# Designing a nanobody against an Arabidopsis RRM domain

The target is the RRM domain of polypyrimidine tract-binding protein homolog 3 from Arabidopsis thaliana.

Target sequence: NRILLVTIHHMLYPITVDVLHQVFSPYGFVEKLVTFQKSAGFQALIQYQVQQCAASARTALQGRNIYDGCCQLDIQFSNLEELQVNYNND

Starting nanobody (VHH), numbered sequentially along the chain: QVQLAESGGGLVQPGGSLRLSCSASGGTFSINIMGWYRQAPGKQRELVASIIDLERTFTNYADSVKGRFTISRDNVEKRVYLEMNNLKPEDTAVYYCNAMRPFTEYWGQGTQVTVSS

Structure prediction before any mutation:
Amino acid sequence: NRILLVTIHHMLYPITVDVLHQVFSPYGFVEKLVTFQKSAGFQALIQYQVQQCAASARTALQGRNIYDGCCQLDIQFSNLEELQVNYNND
Amino acid sequence: QVQLAESGGGLVQPGGSLRLSCSASGGTFSINIMGWYRQAPGKQRELVASIIDLERTFTNYADSVKGRFTISRDNVEKRVYLEMNNLKPEDTAVYYCNAMRPFTEYWGQGTQVTVSS
Repeated sequence: NRILLVTIHHMLYPITVDVLHQVFSPYGFVEKLVTFQKSAGFQALIQYQVQQCAASARTALQGRNIYDGCCQLDIQFSNLEELQVNYNND
Repeated sequence: QVQLAESGGGLVQPGGSLRLSCSASGGTFSINIMGWYRQAPGKQRELVASIIDLERTFTNYADSVKGRFTISRDNVEKRVYLEMNNLKPEDTAVYYCNAMRPFTEYWGQGTQVTVSS
């Protein structure tokens, strides 16, 4: 609930961890941020300190383009409780 | 707030060359995505070239200018350049310098480039 799964659509430019911090930090303290490059798209998991901040970020940012015509944010809540080294081998 | 000022436009014959320059002030130039756009009369503004100075430099060019135009930037002098070679009448337009930050973009006032015999 305090972790967001962010998918970025329509990328014309690479989006860095630093840019993601700039985008998400106004809504609360970002404890952890992990990025994934997939063939179909770019994704990130973003952990806030509290759920309220994650909810505020999603409300403010959902559907917005980071840059004009580019990099549209698609934000979902993650089922994860904590970002960490994968302890689950299911 | 970032302020952008273009220079280097003018009248040139087909096949000629121009070098556009854009100075940036008051900003975090080295992190921004910088670019050149152009707008011909009666047409929409279009991307010409863009440059990102991250861990390494990335550039993008419109298909119509590839091989003829080169974008570069000088983070020390806070300038971005567009070298335009083998100019064609179709390149006639007002050229705008652009800088982008998340959710914010800045535009220069434009410089006219006219390619005419």

All structures here are computed, and each verdict comes from a prediction about the interface, with no affinity measured.

## Contacts made by CDR2 and CDR3

What do F58Y and R101L do to the starting binder? Its Phe58 rests on target Pro14, while Arg101 grazes target Ile66 and Tyr67. The calculation disfavors this variant relative to the parent sequence, meaning the best design so far. No reliable pose emerges, so neither the added hydroxyl nor the lost charge can be singled out.

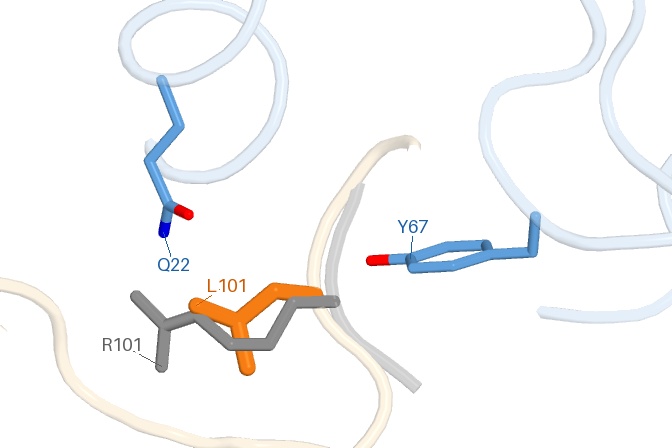
R101L near target Gln22 and Tyr67, with the old side chain gray, the new one orange and target residues blue. Here and below, any dashes link polar atoms that lie close in one sampled model; the description keeps to bonds found in a majority of the models.

How does the binder respond to M100G with E105S? Met100 lies against target Tyr13 and Tyr67, and Glu105 sits near the similarly charged target Asp68. The pair is predicted to be damaging. Ser105 hydrogen-bonds to Asp68 and binder Ser50 to Tyr13, but Gly100 only brushes Tyr67. Losing a long side chain against the tyrosines probably costs more than the new bonds return.

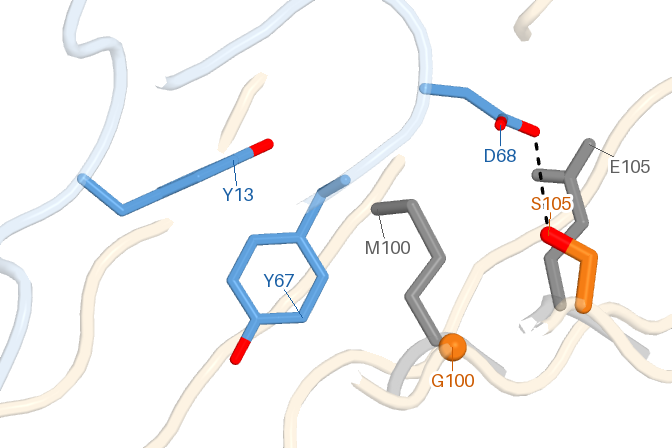
M100G and E105S with target Tyr13, Tyr67 and Asp68.

## The CDR3 loop and target Ile66

What follows from P102V and F103I? Binder Pro102 contacts target Val23, Ile66 and Tyr67. Phe103 nestles among target Val23, Leu61, Arg64, Asn65, Ile66 and Leu73, with a hydrogen bond between its backbone and that of Ile66. The calculation strongly disfavors the variant and cannot place it with confidence. Both replacements are hydrophobic, which suggests that shape matters too: branched side chains may reproduce neither proline's backbone constraint nor phenylalanine's flat ring.

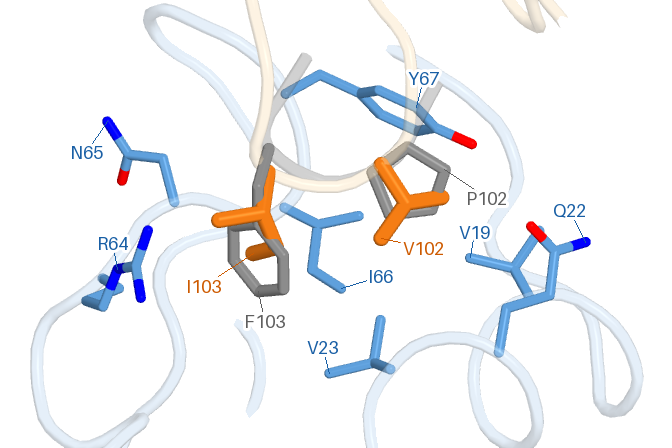
F103I and P102V with target Val19, Gln22, Val23 and Arg64 through Tyr67.

How does S50A fare alongside P102Y? Binder Ser50 has only a glancing contact with target Tyr13, whereas Pro102 sits on Val23, Ile66 and Tyr67. This variant is disfavored, and its pose is uncertain. Tyrosine may be too bulky for the proline's place, although the hydroxyl lost at position 50 could also contribute.

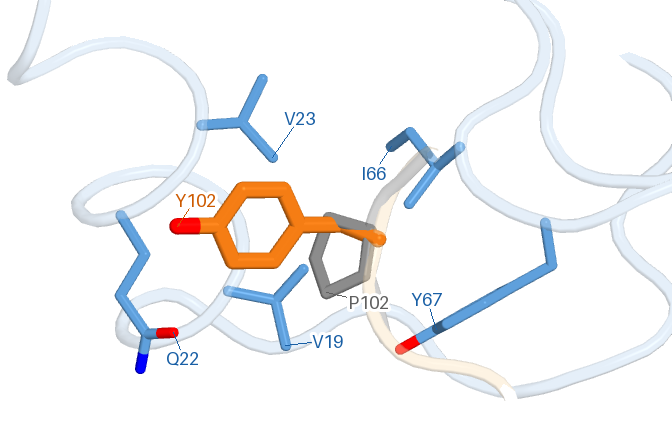
P102Y with target Val19, Gln22, Val23, Ile66 and Tyr67.

What about L54I with F103S? Binder Leu54 leans on target Thr16, and Phe103 fills the largely hydrophobic pocket lined by Val23, Leu61 and Leu73. The edits are predicted to be severely damaging, with no dependable pose. Exchanging leucine for its isomer is the milder change, so the likelier cause is a small, polar serine leaving the pocket empty.

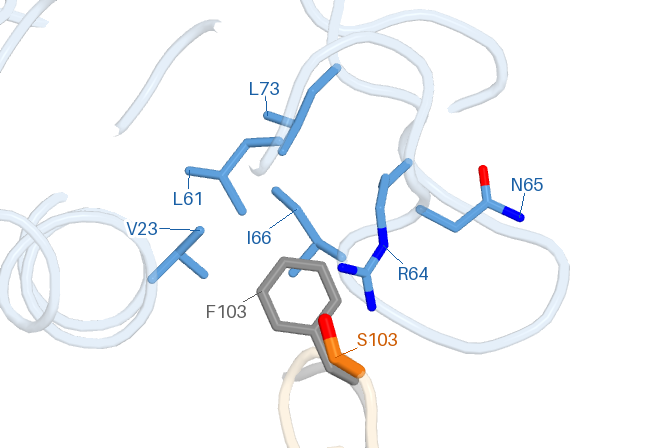
F103S with target Val23, Leu61, Arg64, Asn65, Ile66 and Leu73.

## CDR2 around target Pro14

What happens with L54D and T57I? Binder Leu54 touches target Thr16, while Thr57 makes no lasting contact. The calculation favors this variant, and it becomes the parent sequence. Neither new side chain holds a steady contact, but binder Phe58 now reaches target Tyr13. The loop may settle differently, though the contacts do not reveal which edit helps or why.

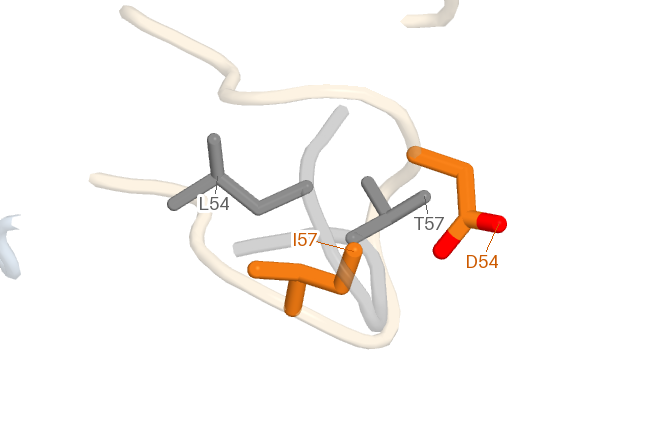
L54D and T57I, with the old binder laid onto the new pose and no target residue close enough to draw.

What is the effect of adding I52M and E55G? Binder Ile52 rests on target Pro14, and Glu55 has no consistent partner. The pair is predicted to be advantageous, and both edits join the parent sequence. Met52 keeps the Pro14 contact, Gly55 makes none, and binder Ile57 now also meets Pro14. Glycine's backbone freedom or methionine's flexibility may help the loop gather nonpolar side chains around the proline ring.

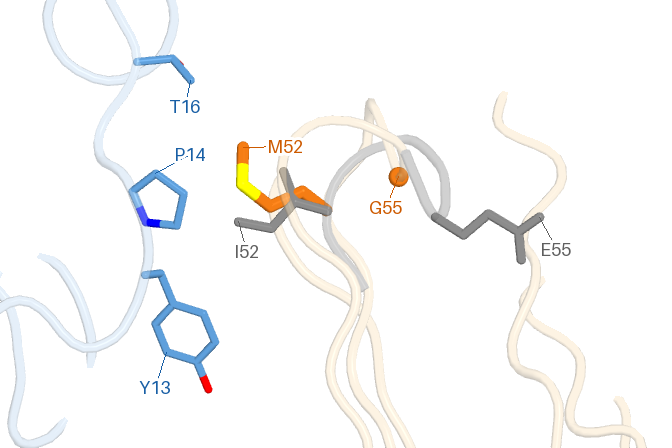
I52M and E55G with target Tyr13, Pro14 and Thr16.

## The target tyrosines and the pocket by Val23

How do M100E and F103Y work together? Binder Met100 spans target Tyr13 and Tyr67, and Phe103 occupies the pocket by Val23. This variant is heavily disfavored, and no trustworthy pose results. Glutamate could put a negative charge near target Asp68, while tyrosine could push a hydroxyl into nonpolar surroundings. Either might explain the result.

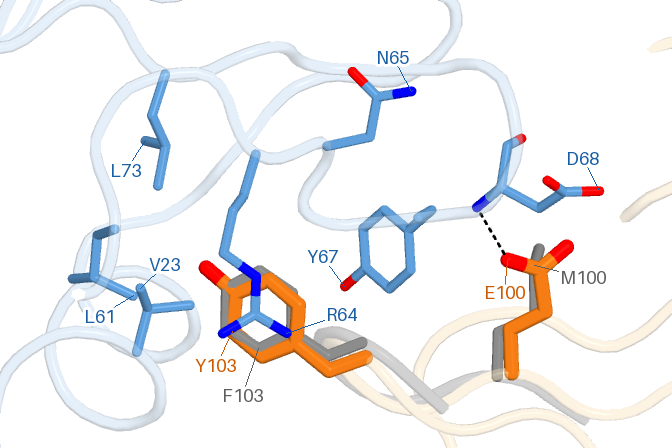
F103Y and M100E with target Val23, Leu61, Arg64, Asn65, Tyr67, Asp68 and Leu73.

What does the calculation make of I33V and F103E? Ile33, in CDR1, contacts target Tyr13 and Tyr67, while Phe103 lies against Val23, Leu61 and Leu73. It predicts severe damage and leaves the binder's placement unresolved. Burying a carboxylate among hydrophobic residues is generally costly, and the shorter valine may add to the loss.

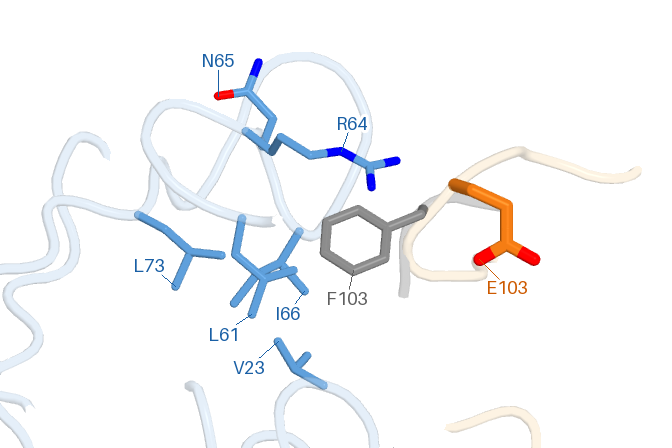
F103E, with the variant laid onto the earlier design's pose, beside target Val23, Leu61, Arg64, Asn65, Ile66 and Leu73.

What comes of pairing F58Y with M100K? Binder Phe58 covers target Tyr13 and Pro14, and Met100 lies on Tyr13 and Tyr67. The variant is favored by the calculation, so both edits are carried forward. Each new residue keeps its predecessor's contacts. Lysine offers a long carbon chain and a positive charge that may suit the aromatic rings and nearby target Asp68, but the contacts do not explain the gain. F58Y was disfavored earlier alongside R101L, so its value may depend on context.

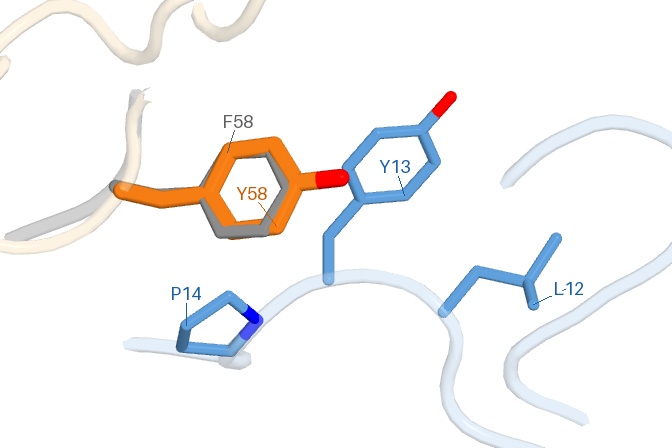
F58Y with target Leu12, Tyr13 and Pro14.

## The CDR1 edge and the CDR2 contacts

How does the new parent sequence take N32A and Y58D? Binder Asn32 skims target Asp18, Val19, Gln22 and Tyr67, while Tyr58 rests on Tyr13 and Pro14. The calculation disfavors the variant by a wide margin. Neither replacement keeps a steady contact. Binder Asp53 no longer sits near target Asp18, but relief from that like-charge pairing probably cannot make up for losing the aromatic ring.

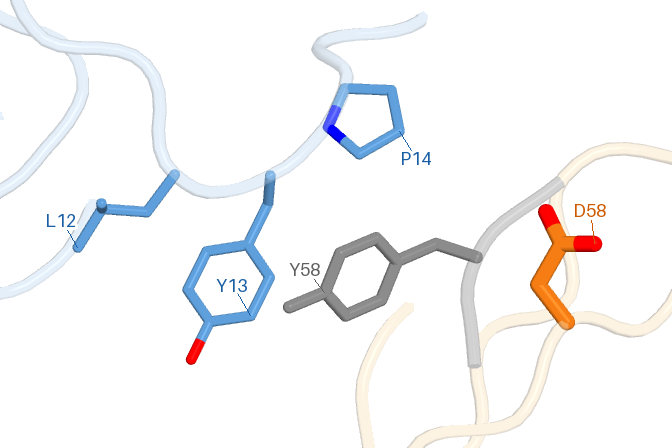
Y58D with target Leu12, Tyr13 and Pro14.

What changes with N32D and E105L? Binder Asn32 lightly touches the surface around target Asp18, and Glu105 is close to target Asp68. These edits are predicted to be damaging. Asp32 loses the light contacts and Leu105 just grazes Asp68, while binder Lys100 gains a salt bridge to Asp68 and Ile31 meets target Gln22. Repulsion between Asp32 and Asp18 is one possible cause, but the new contacts give no clear answer.

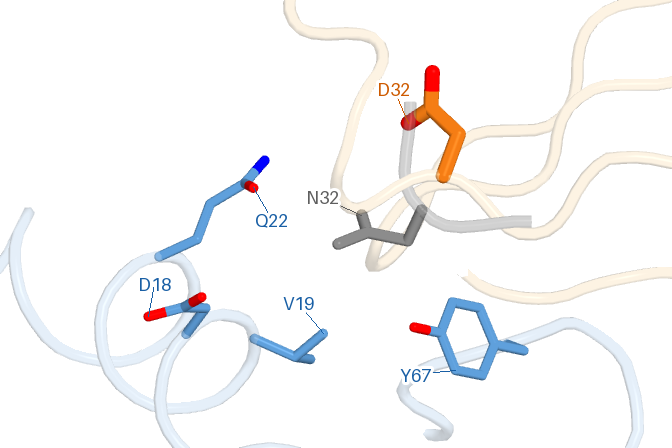
N32D with target Asp18, Val19, Gln22 and Tyr67.

Where do N32S and M52I leave the design? Binder Asn32 makes only faint contacts, and Met52 lies on target Pro14. The pair is predicted to be tolerated, with about the same standing, and the parent sequence is kept. Ser32 has no steady partner, Ile52 still touches Pro14, and binder Ile31 reaches target Gln22. Unless the edits offset each other, neither Asn32 nor Met52 is essential, which points toward Y58D as the main cost in the N32A variant.

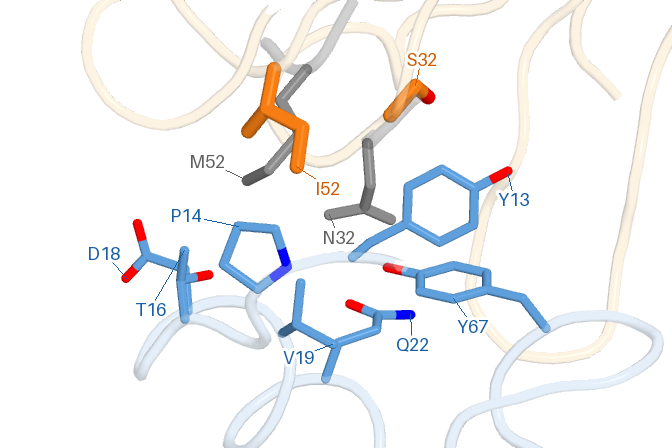
M52I and N32S with target Tyr13, Pro14, Thr16, Asp18, Val19, Gln22 and Tyr67.

What results from I57S and Y58F? Both original binder residues contact target Pro14, and Tyr58 also touches Tyr13. The calculation disfavors this combination. Phe58 retains the ring's contacts, but Ser57 no longer holds Pro14, and new contacts from binder Ser50 and Met52 to Tyr13 do not compensate. Reduced hydrophobic cover on Pro14 is a plausible reason, though the missing tyrosine hydroxyl may matter too.

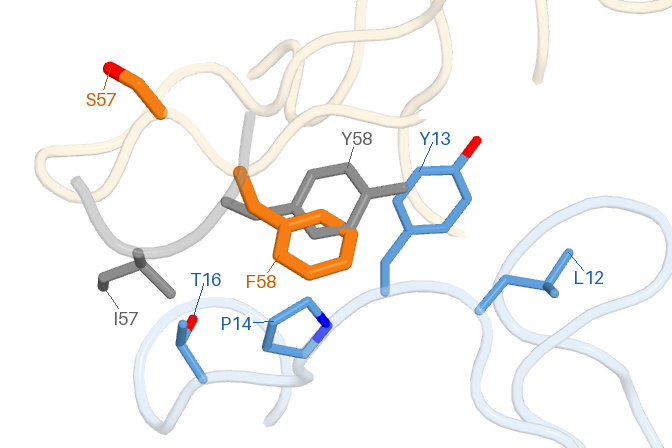
Y58F and I57S with target Leu12, Tyr13, Pro14 and Thr16.

## Target Tyr13, Tyr67 and the neighboring surfaces

How do I33Y and K100V affect the interface? Binder Ile33 and Lys100 each touch both target Tyr13 and Tyr67. The predicted damage is large. Tyr33 keeps both contacts and hydrogen-bonds to the backbone of target Pro14, but Val100 reaches only Tyr67, and binder Met52 shifts from Pro14 to Thr16. The bulky ring may displace its neighbors while valine falls short of Tyr13.

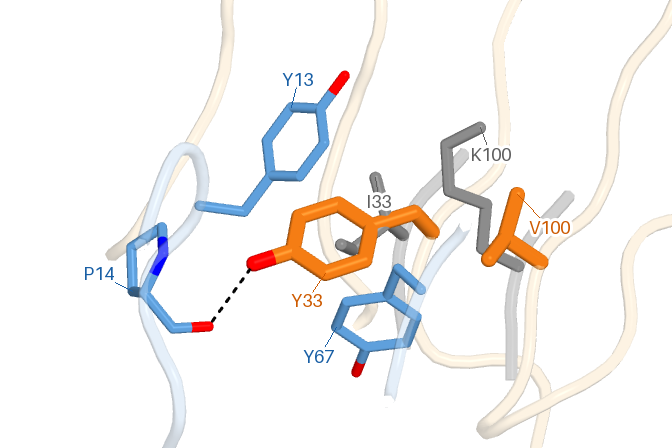
I33Y and K100V with target Tyr13, Pro14 and Tyr67.

What happens when I33P accompanies F103R? Binder Ile33 sits against the two target tyrosines, and Phe103 is in its pocket beside target Arg64. This variant is strongly disfavored. Pro33 still touches both tyrosines. Arg103 keeps the backbone bond to Ile66 and hydrogen-bonds to target Tyr27, but it gives up the pocket packing and brings a positive charge close to Arg64. Binder Ile57 also leaves Pro14. The polar bonds apparently cannot replace the hydrophobic fit.

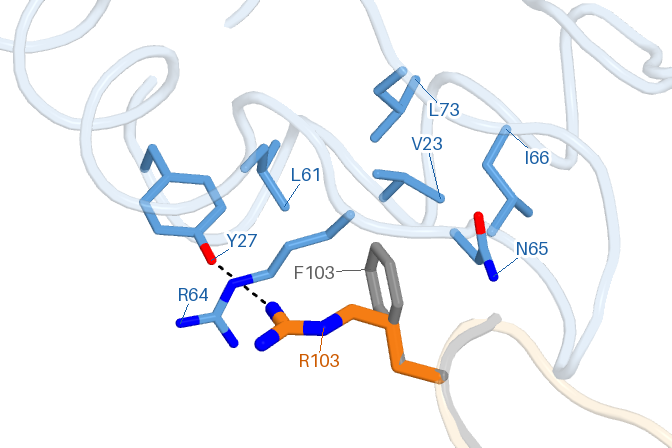
F103R with target Val23, Tyr27, Leu61, Arg64, Asn65, Ile66 and Leu73.

How does the design fare with Y58N and F103L? Binder Tyr58 contacts target Tyr13 and Pro14, while Phe103 reaches Val23, Leu61 and Leu73 as well as the Arg64 loop. The calculation predicts a severe setback. Asn58 touches only Pro14, and Leu103 packs only against Arg64, although the backbone bond to Ile66 survives. Binder Ile57 and Pro102 also lose their contacts with Pro14 and Ile66, respectively. The smaller side chains probably leave both surfaces poorly covered.

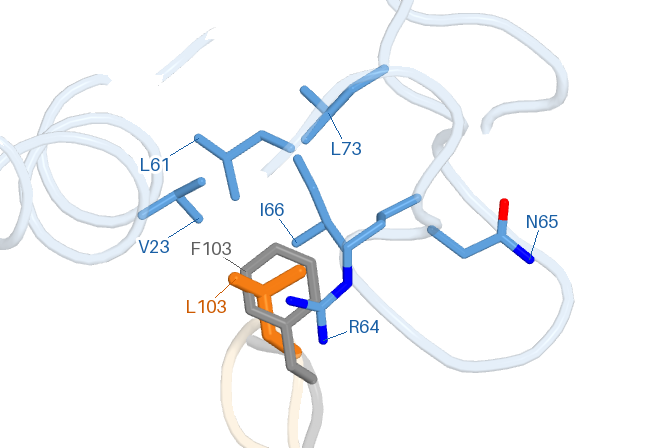
F103L with target Val23, Leu61, Arg64, Asn65, Ile66 and Leu73.

What is the effect of I33V with I57L? Binder Ile33 meets target Tyr13 and Tyr67, and Ile57 meets Pro14. The variant is sharply disfavored. Val33 keeps both tyrosine contacts and binder Asn32 gains a hydrogen bond to Tyr67, but Leu57 has no steady contact. Isoleucine's branching next to the backbone may be what holds position 57 against Pro14, though valine could share the cost.

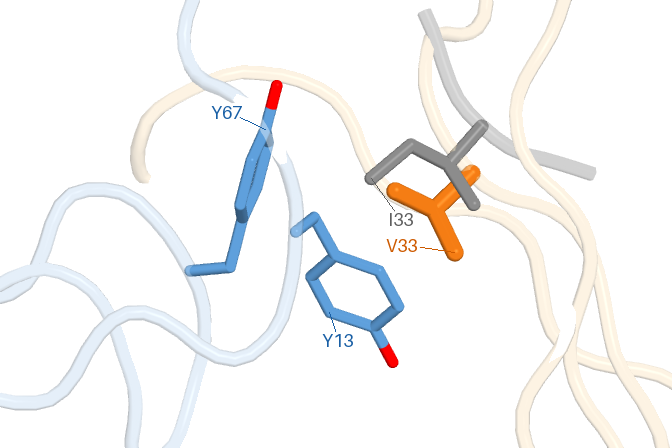
I33V with target Tyr13 and Tyr67.

And what if I33V is paired with M52L? Binder Ile33 again starts on the target tyrosines, with Met52 on Pro14. This is predicted to be damaging, though less so than the previous variant. Both replacements keep their partners, so the contacts do not explain the loss; valine may simply fit less snugly. Because the two variants share I33V, their difference suggests that I57L is the costlier companion.

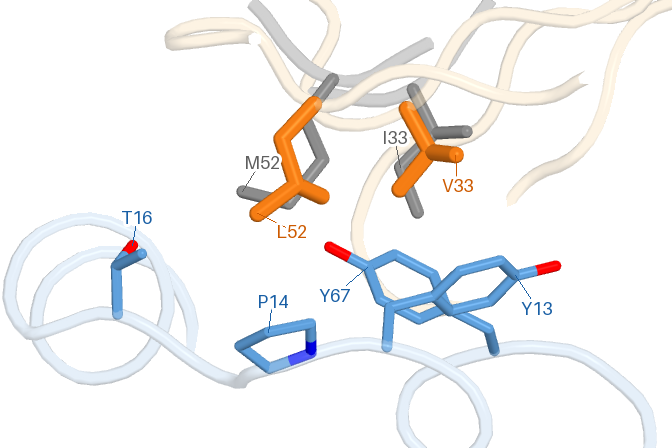
I33V and M52L with target Tyr13, Pro14, Thr16 and Tyr67.

## The whole interface

The best design carries I52M, L54D, E55G, T57I, F58Y and M100K. The calculation strongly favors it over the starting nanobody and models its interface with confidence.

Final sequence: QVQLAESGGGLVQPGGSLRLSCSASGGTFSINIMGWYRQAPGKQRELVASIMDDGRIYTNYADSVKGRFTISRDNVEKRVYLEMNNLKPEDTAVYYCNAKRPFTEYWGQGTQVTVSS

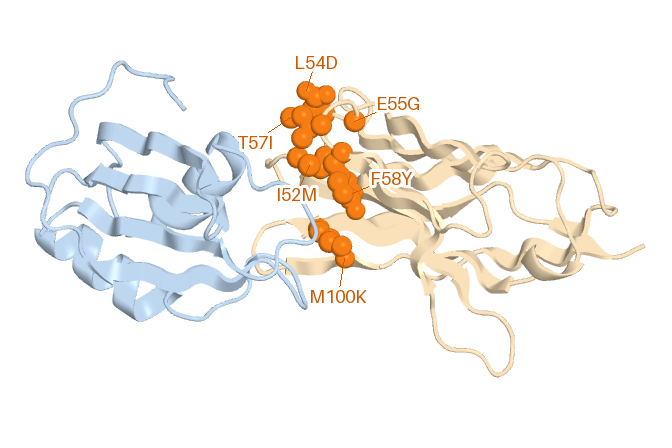
The final complex, with the target pale blue, the binder pale orange and side chains that differ from the start as orange spheres.

The predictions favor keeping binder Phe103 in the pocket formed by target Val23, Leu61, Leu73 and Arg64 through Ile66, with its backbone bonded to Ile66 and the compact Pro102 beside it. Every variant replacing Phe103 is strongly disfavored, whether the substitute is aliphatic, polar, charged or tyrosine, although each also carries a second edit.

Against target Tyr13 and Tyr67, the predictions favor binder Ile33 and a long side chain at position 100, with lysine in the best design. Around target Pro14, they favor Ile57, an aromatic ring at position 58, and methionine or isoleucine at position 52. Binder Asp54 and Gly55 accompany gains without steadily touching the target, perhaps by shaping CDR2.

The calculations argue against shortening position 100, resizing Ile33, removing the ring at 58 or placing a charge in the Phe103 pocket. Like-charge pairings remain between binder Asp53 and target Asp18 and between binder Glu105 and target Asp68, yet no variant that relieves them improves on the best design of its time. On this target, the predictions favor preserving close hydrophobic and aromatic packing over trading it for extra hydrogen bonds.